The target is a MEKHLA domain-containing protein from Cyanobacteriota, modelled with this sequence: MTGIISSTTAPWLRPDAQALTNGLLISYQRAFAQPLLVCDQSGSFHRTAAQELFASPIAVLAHDHSADPLLTYANGTALRIWGHSWQTMVGMPSRLTAEESEQRERASALQQAQQSAGFRGYGGIRINQEGRRFMIHNARIWPLWDDNNEVCGQAAAFSSWWWI

The starting design is a 74-residue helical minibinder: MESYEIWALLYRFALAELNGNYKKAEKLAKEIKELISKKLSKEQIKYIRENIKDVADPKIQKIMLAFFESLIKQ

Backbone model:
């Protein structure tokens, strides 16, 4: 009765989330020529990398490449700051991480960042599930690459932020 | 406080210990002790324990489990 069911209850460890984590970390190395995580990224530690990314104090988000991008990943730090569960946050339109008044400028800034191989120093106002505003500072934004070397999304990471 | 948040802090604590970052580990340990002092439900303890056992890096897992068990046994 013990042990078997618990290993599948962490959504960040589902096979699709692990694959996305691996792609996210490889794409980060491509963009910034440095690793995001402490762990070895040799590919033999995919599950370790997924667990380290989820646990990281760096907030990490990703969204897809659709016309109205949907969030595809949020680590534990991002979930706590925005106040969402994984089930709520992954799959929601990424524009909803920002207040309506900020969404147009966010969209413009992210489109501008998309034209860079990796963008540093991004900042902007966001809103959590309770309507509380916060500023993100010095965020990095990078394109996500699929197995065909085509852009399939965009990711962001930040560790500097504060409530407004 | 969500159970995944406590698990994540335990993971960061273990990683800091393993890498010799003992000042960071001490700060994380104090934070974890403070959060757990609010008494976890049996469901929260089960969730955290099960996810610790699922940690792929055995060095990280050992540290997380030893510390967590020492705290909830009190």
């Amino acid at each position: 009765m013990t042990g078997i069911i618990s290993s599948t209850t962490a959504p960040w460890l589902r096979p699709d989330a692990q694959a996305l984590t691996n792609g996210l970390l490889i794409s980060y190395q491509r963009a910034f020529a440095q690793p995001l995580l402490v762990c070895d990224q040799s590919g033999s530690f995919h599950r370790t990398a997924a667990q380290e990314l989820f646990a990281s104090p760096i907030a990490v988000l990703a969204h897809d490449h659709s016309a109205d991008p949907l969030l595809t990943y949020a680590n534990g730090t991002a979930l706590r700051i925005w106040g969402h569960s994984w089930q709520t946050m992954v799959g929601m339109p990424s524009r909803l991480t920002a207040e309506e008044s900020e969404q147009r400028e966010r969209a413009s800034a992210l489109q501008q960042a998309q034209q860079s191989a990796g963008f540093r120093g991004y900042g902007g106002i966001r809103i959590n599930q309770e309507g509380r505003r916060f500023m993100i500072h010095n965020a990095r934004i990078w394109p996500l690459w699929d197995d065909n070397n085509e852009v399939c999304g965009q990711a962001a990471a930040f560790s500097s932020w504060w409530w407004i | 406080m969500e159970s995944y948040e406590i698990w994540a802090l335990l993971y960061r604590f273990a990683l800091a210990e393993l890498n010799g970052n003992y000042k960071k580990a001490e700060k994380l340990a104090k934070e974890i002790k403070e959060l757990i002092s609010k008494k976890l439900s049996k469901e929260q303890i089960k969730y955290i324990r099960e996810n610790i056992k699922d940690v792929a890096d055995p060095k990280i897992q050992k540290i997380m489990l030893a510390f967590f068990e020492s705290l909830i046994k009190q």

The site is mostly helical, with loops at its edges. Binder helix 1 supplies most of the interface: Y4 sits against a largely nonpolar patch of target W12, F54, G76 and L79, while W7, A8 and Y11 cover the target stretch from Q51 to A55. Binder E5 rests on target R80, and binder R12 hydrogen bonds to the backbone of target A55. At the end of helix 3, binder D54 forms a salt bridge with target R47, which binder A56 also touches from the following loop. Every structure and binding outcome here is computed rather than measured. Mutations always refer to the binder, and the template is the best design so far.

In trial 1, adding Y4F/K46A/Y47F to the binder should make binding weaker. Binder F4 covers the same patch as the tyrosine. On helix 3, A46 only grazes target T8, while F47 settles against target S7, T8 and W12, making firmer contact than Y47 does. These contacts do not explain the decline, and the starting design remains the template.

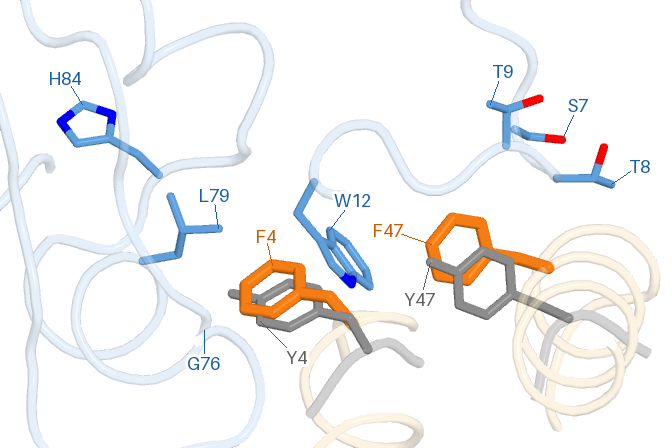
Y4F and Y47F are shown near target S7, T8, W12 and L79, with old side chains gray, new ones orange and target residues blue. In every panel, a dashed line is a polar contact in that particular model; the text follows the consensus of the predictions, so the two can differ.

In trial 2, Y4M/A8V/Y11N/Y47M is predicted to make for a far worse binder. The variant cannot be placed reliably, so its contacts are unknown. Removing the rings that cover target W12 and F54 (binder Y4) and target Q51, E52 and A55 (binder Y11) plausibly strips away too much packing surface, though no single mutation can be blamed.

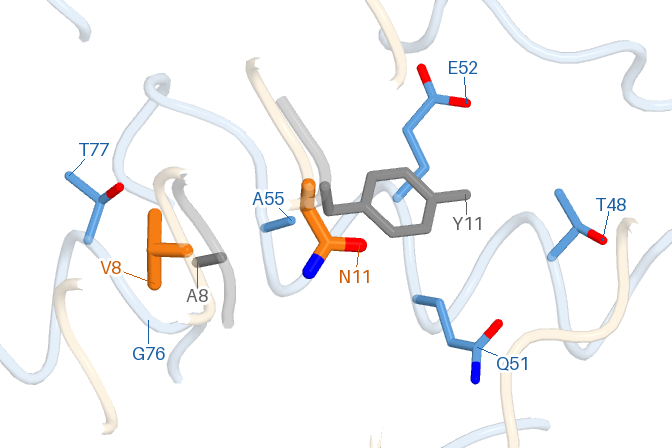
Y11N and A8V are laid onto the template's pose, near target Q51, E52 and A55.

Y4T/W7Q/E50S/D54S, in trial 3, probably impairs predicted binding severely. Again no dependable pose emerges. Smaller polar side chains replace both aromatics on target F54, and serine cannot reproduce the salt bridge from binder D54 to target R47. Either loss could matter, whereas binder E50 has no steady contact to lose.

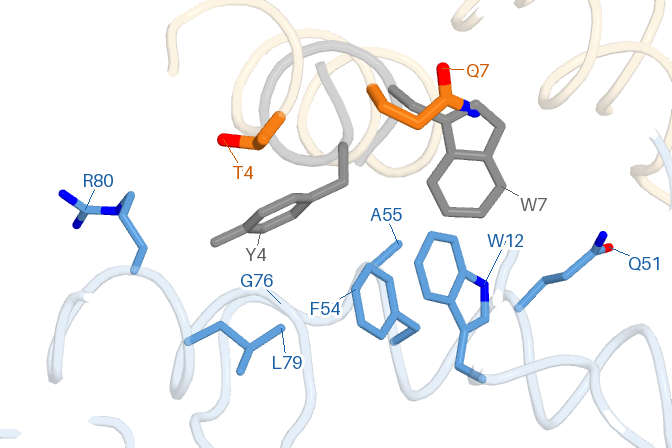
Y4T and W7Q are laid onto the template's pose, near target W12, Q51 and F54.

In trial 4, A8V/Y47F/E50K/D57N appears beneficial to modelled binding. The larger V8 reaches target F54 as well as A55. Binder F47 packs against target T8 and W12, where Y47 makes only glancing contact, and K50 also reaches target T8. In the loop, N57 gives up a faint touch on target T48.

Elsewhere, binder R12 and N51 gain hydrogen bonds to the backbones of target S56 and A10, respectively. The binder loses its D54 salt bridge, along with packing by E5 on target R80 and by Y11 on target Q51. Fuller nonpolar packing and a better-seated helix 3 seem to outweigh those losses, and this variant becomes the template.

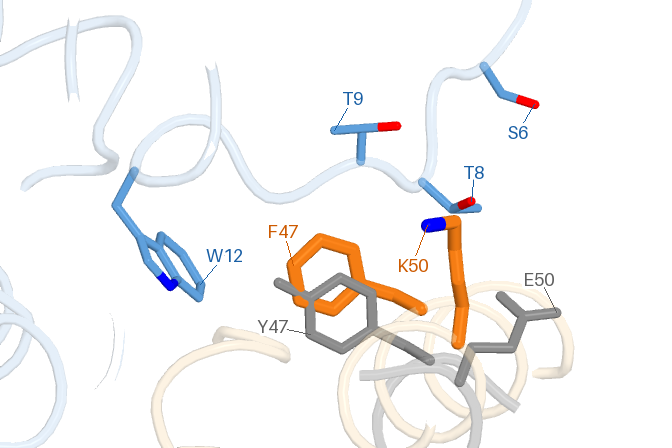
Y47F and E50K are shown with target S6, T8, T9 and W12.

For the R12G/E43D/A56V variant of trial 5, the predicted affinity declines sharply, and its placement is uncertain. Glycine removes the arginine side chain from a residue that hydrogen bonds to target A55, S56 and T77. Valine may also crowd the spot where binder A56 meets target T48 and Q51. Binder E43 has no regular partner on the target.

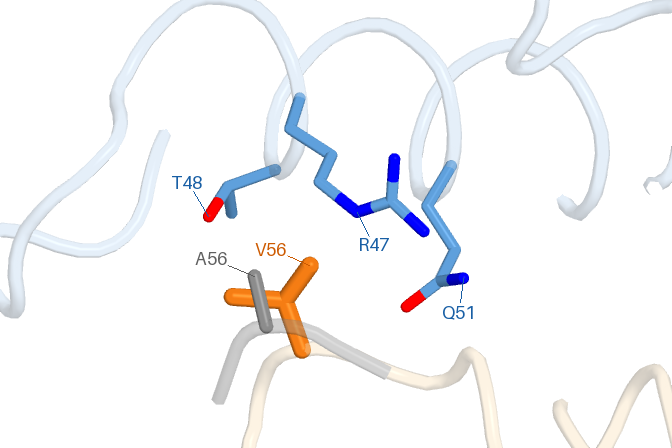
A56V is shown with target R47, T48 and Q51.

Trial 6 evaluates Y4V/W7L/F47T, and the result is expected to bind far more loosely than the template. No trustworthy pose is found. All three original rings lie against target W12, and binder Y4 and W7 also cover target F54. Valine and leucine remain nonpolar but may be too small to span that surface, and threonine offers less still.

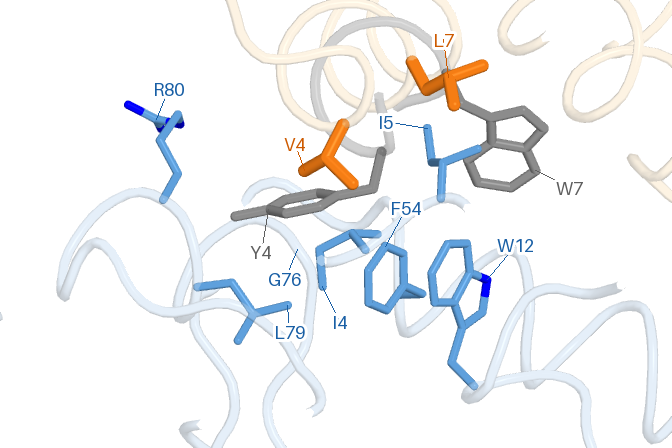
Y4V and W7L are shown with target W12, F54, G76 and L79.

In trial 7, adding R12Q/K50E/D54L should make binding weaker. Binder Q12 keeps contact with target A55, P57 and T77 but loses the hydrogen bond to S56. Binder E50 lets go of target T8, and L54 only brushes target R47 and Q51, where D54 has backbone hydrogen bonds. Binder W7 moves from target F54 to A55, and Y4 loses target G76 and H84. New contacts with target R80, including a salt bridge from binder E31, apparently do not compensate.

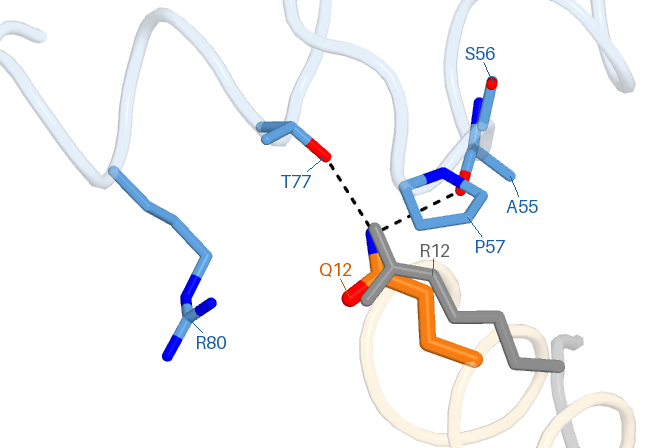
R12Q is shown with target A55, S56, P57, T77 and R80.

Against the target, V8A/F47Y/K50E in trial 8 makes for a worse predicted binder. These reversions withdraw binder position 8 from target F54 and leave positions 47 and 50 with only faint contacts, although some starting contacts return elsewhere. D57N alone therefore does not seem to account for the gain in trial 4, but the other three mutations cannot be separated.

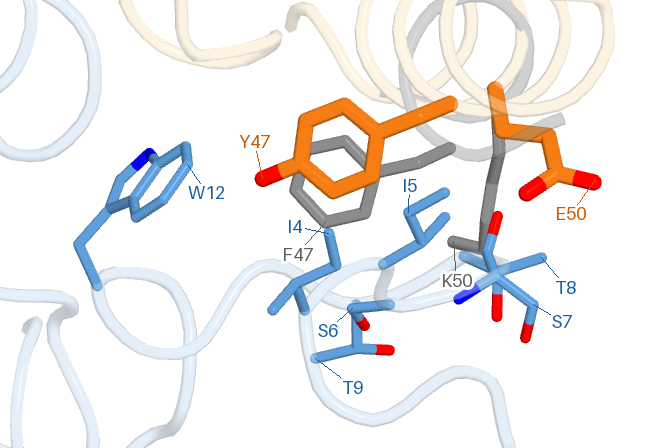
F47Y and K50E are shown with target I5, T8, T9 and W12.

Y4F/K46A/D54L, in trial 9, probably improves modelled binding. Binder F4 retains the nonpolar patch while giving up the tyrosine's hydrogen bonds to the backbones of target R80 and H84, and A46 skims target T8. Binder L54 adds packing against target L13 and keeps the backbone hydrogen bonds to target R47 and Q51. That leucine pairing is a plausible source of the gain. Each mutation has already appeared in a losing variant, so the accompanying changes seem to matter. All three enter the template.

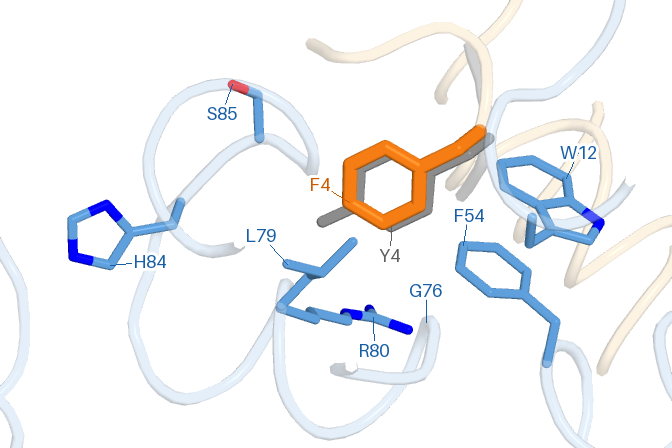
Y4F is shown with target W12, F54, L79, R80 and H84.

For the R12I/F47W variant of trial 10, the computed affinity declines steeply, with no reliable pose to inspect. An isoleucine side chain cannot donate hydrogen bonds around target A55, S56 and T77. Tryptophan may also be too bulky for the place binder F47 occupies among target T8, A10 and W12.

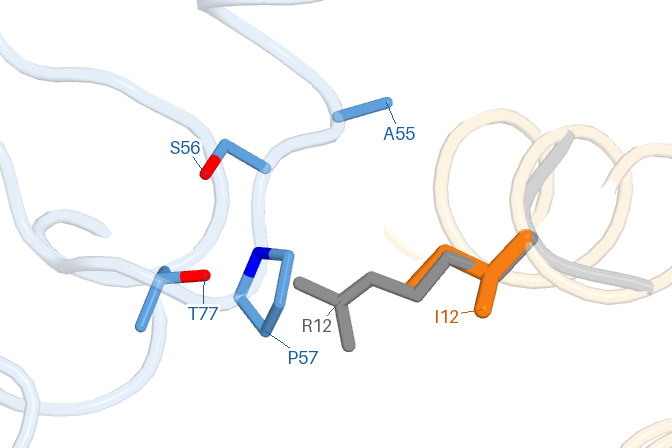
R12I is laid onto the template's pose, near target A55, S56, P57 and T77.

Trial 11 evaluates E2A/R12Y/A46T, which is predicted to bind far more loosely than the template and cannot be positioned with confidence. Binder E2 has no steady contact and A46 hardly any, so suspicion falls on R12Y. A rigid phenol is unlikely to match arginine's reach to several hydrogen-bond acceptors.

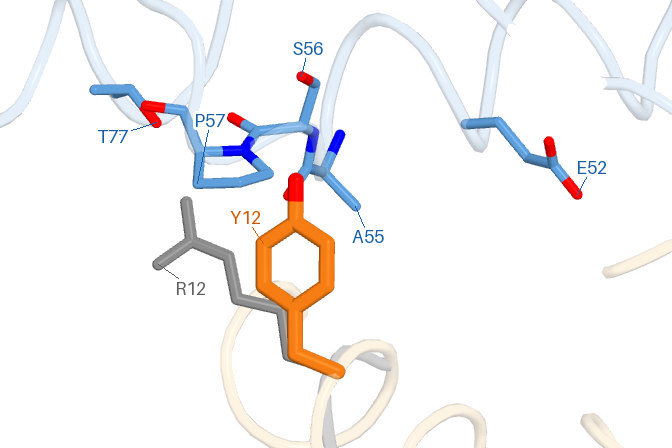
R12Y is laid onto the template's pose, near target A55, S56, P57 and T77.

In trial 12, adding W7I/V8G/R12T/E31D should make binding much weaker. The pose is unresolved, but the mutations shrink both binder W7 and V8, which cover target F54, and remove the arginine again. Glycine may also destabilize helix 1. Binder E31, on helix 2, has no lasting target contact in the template.

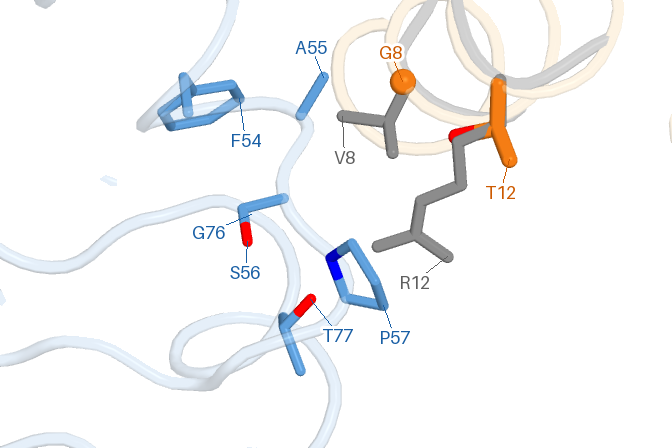
R12T and V8G are laid onto the template's pose, near target F54, A55, S56 and T77.

In trial 13, Y11D/A46Q/L54P/V55D is expected to make for a far worse binder, and it has no well-defined placement. Binder Y11 packs against and hydrogen bonds to target E52, which an aspartate would probably repel. Proline replaces the leucine on target L13 and may distort the end of helix 3. Binder A46 and V55 have only marginal contacts to lose.

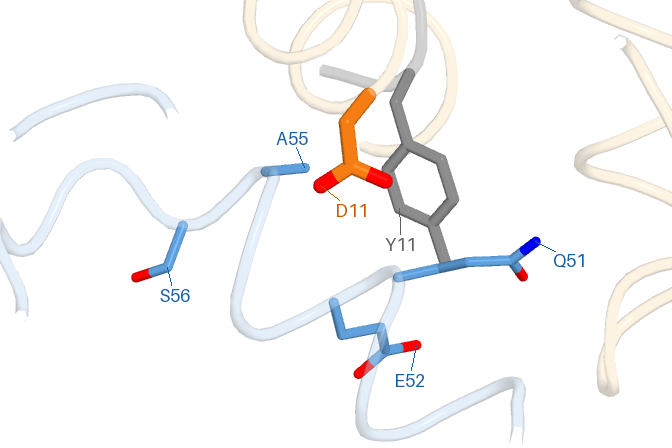
Y11D is laid onto the template's pose, near target Q51, E52 and A55.

F4Y/E17R/K27E/N51D, in trial 14, probably impairs predicted binding greatly. Binder Y4 keeps its packing and regains a hydrogen bond to target R80, while R17 and E27 stay off the interface. Binder D51 loses the asparagine's hydrogen bonds to the backbones of target T8 and A10, and F47 loses target A10 and W12. Unlike asparagine, aspartate cannot donate a side-chain hydrogen bond to a carbonyl, which may release this target loop from helix 3.

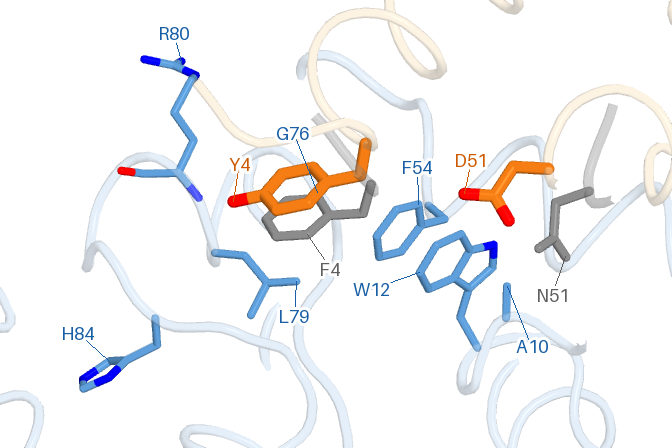
F4Y and N51D are shown with target A10, W12, F54 and R80.

For the E31Y/L54D variant of trial 15, the predicted affinity declines sharply. Binder position 31 makes no steady contact in either form. Binder D54 keeps the backbone hydrogen bonds but loses target L13, and the original salt bridge does not return. This supports a role for the leucine's packing, although an indirect effect of Y31 cannot be excluded.

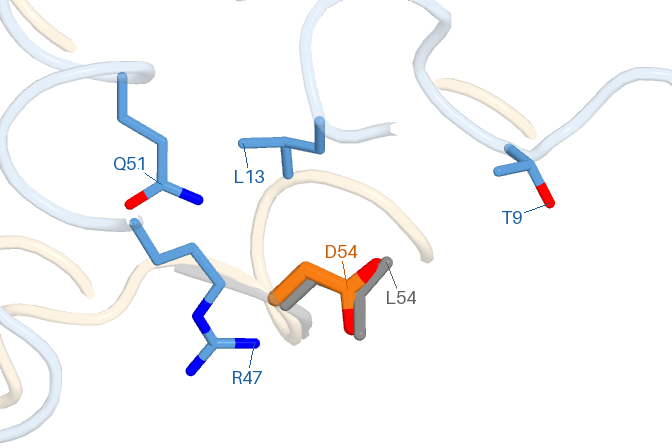
L54D is shown with target T9, L13, R47 and Q51.

Trial 16 evaluates A46P/L54T, and the result is modelled as a far looser binder than the template. The shorter T54 also loses target L13. Binder F47 parts from target A10 and W12, and N51 loses its bond to target T8. These wider losses suggest that proline disturbs helix 3.

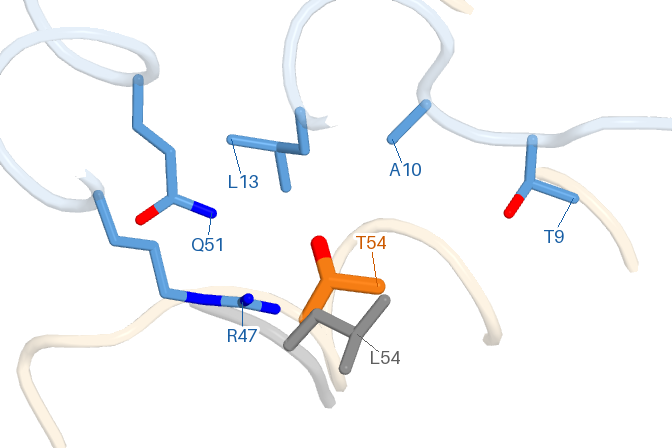
L54T is shown with target T9, A10, L13, R47 and Q51.

In trial 17, adding L15K/F67L should make predicted binding tighter. Binder L15 has no steady contact, but K15 reaches from helix 1 to form a salt bridge with target E52, and nearby binder Y11 regains packing on target Q51. Position 67, on binder helix 4, remains out of contact, so the new charge pair is the likelier cause. Both mutations join the template.

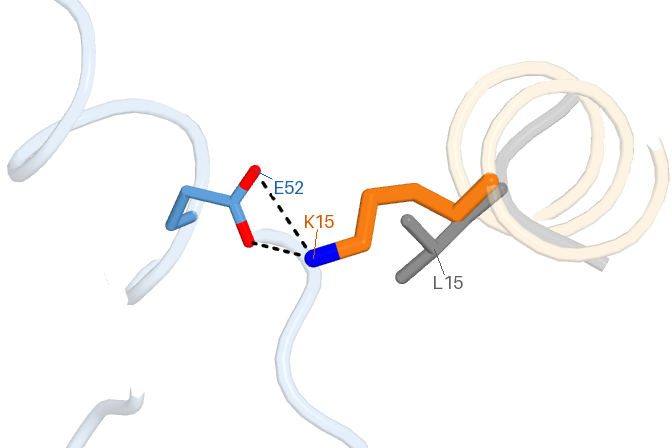
L15K is shown with target E52.

In trial 18, F47L/L54Y is predicted to make for a far worse binder. Binder L47 only grazes target S6 and T8, abandoning the ring's contacts with A10 and W12. Binder Y54 still meets target L13 and adds T9, yet N51 loses its bond to target T8 and A56 leaves target T48. The missing phenyl ring may be responsible, as may the extra bulk of tyrosine.

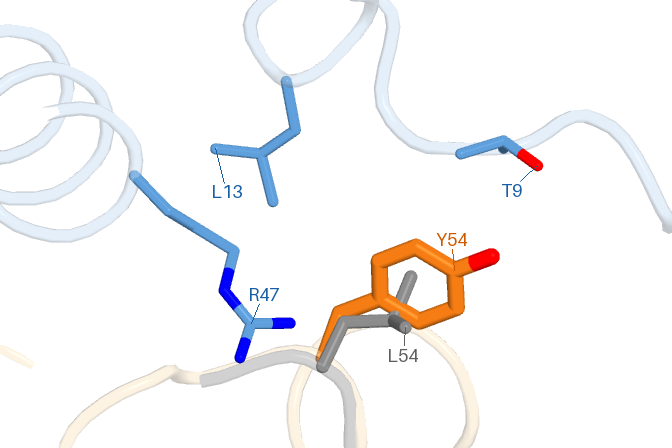
L54Y is shown with target T9, L13 and R47.

The best design is that of trial 17, which carries Y4F/A8V/L15K/K46A/Y47F/E50K/D54L/D57N/F67L. It has a confidently modelled interface and is predicted to bind far better than the start.

Its sequence is: MESFEIWVLLYRFAKAELNGNYKKAEKLAKEIKELISKKLSKEQIAFIRKNIKLVANPKIQKIMLALFESLIKQ

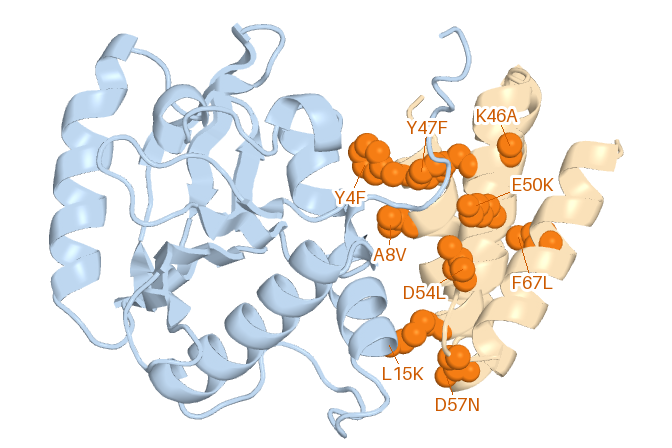
The final complex has the target in pale blue and the binder in pale orange, with side chains that differ from the start as orange spheres.

The predictions favor a binder that holds this target with two helices. On helix 1, they favor aromatic F4 and W7 over target W12 and F54, with a compact nonpolar V8 alongside. The polar edge suits binder Y11 and a positive K15 at target E52, and R12 donating hydrogen bonds to target A55, S56 and T77. On helix 3, they favor a phenyl ring at 47, lysine at 50 and an amide at 51 along the target stretch from T8 to W12. Leucine at binder position 54 meets target L13, and a small A56 lies in the loop beyond.

Because the mutations come in groups, these preferences are inferences. With that limit, the predictions argue against shrinking the interface aromatics, replacing binder R12, placing acidic side chains at binder positions 11, 50, 51 or 54, and putting glycine or proline into the contacting helices.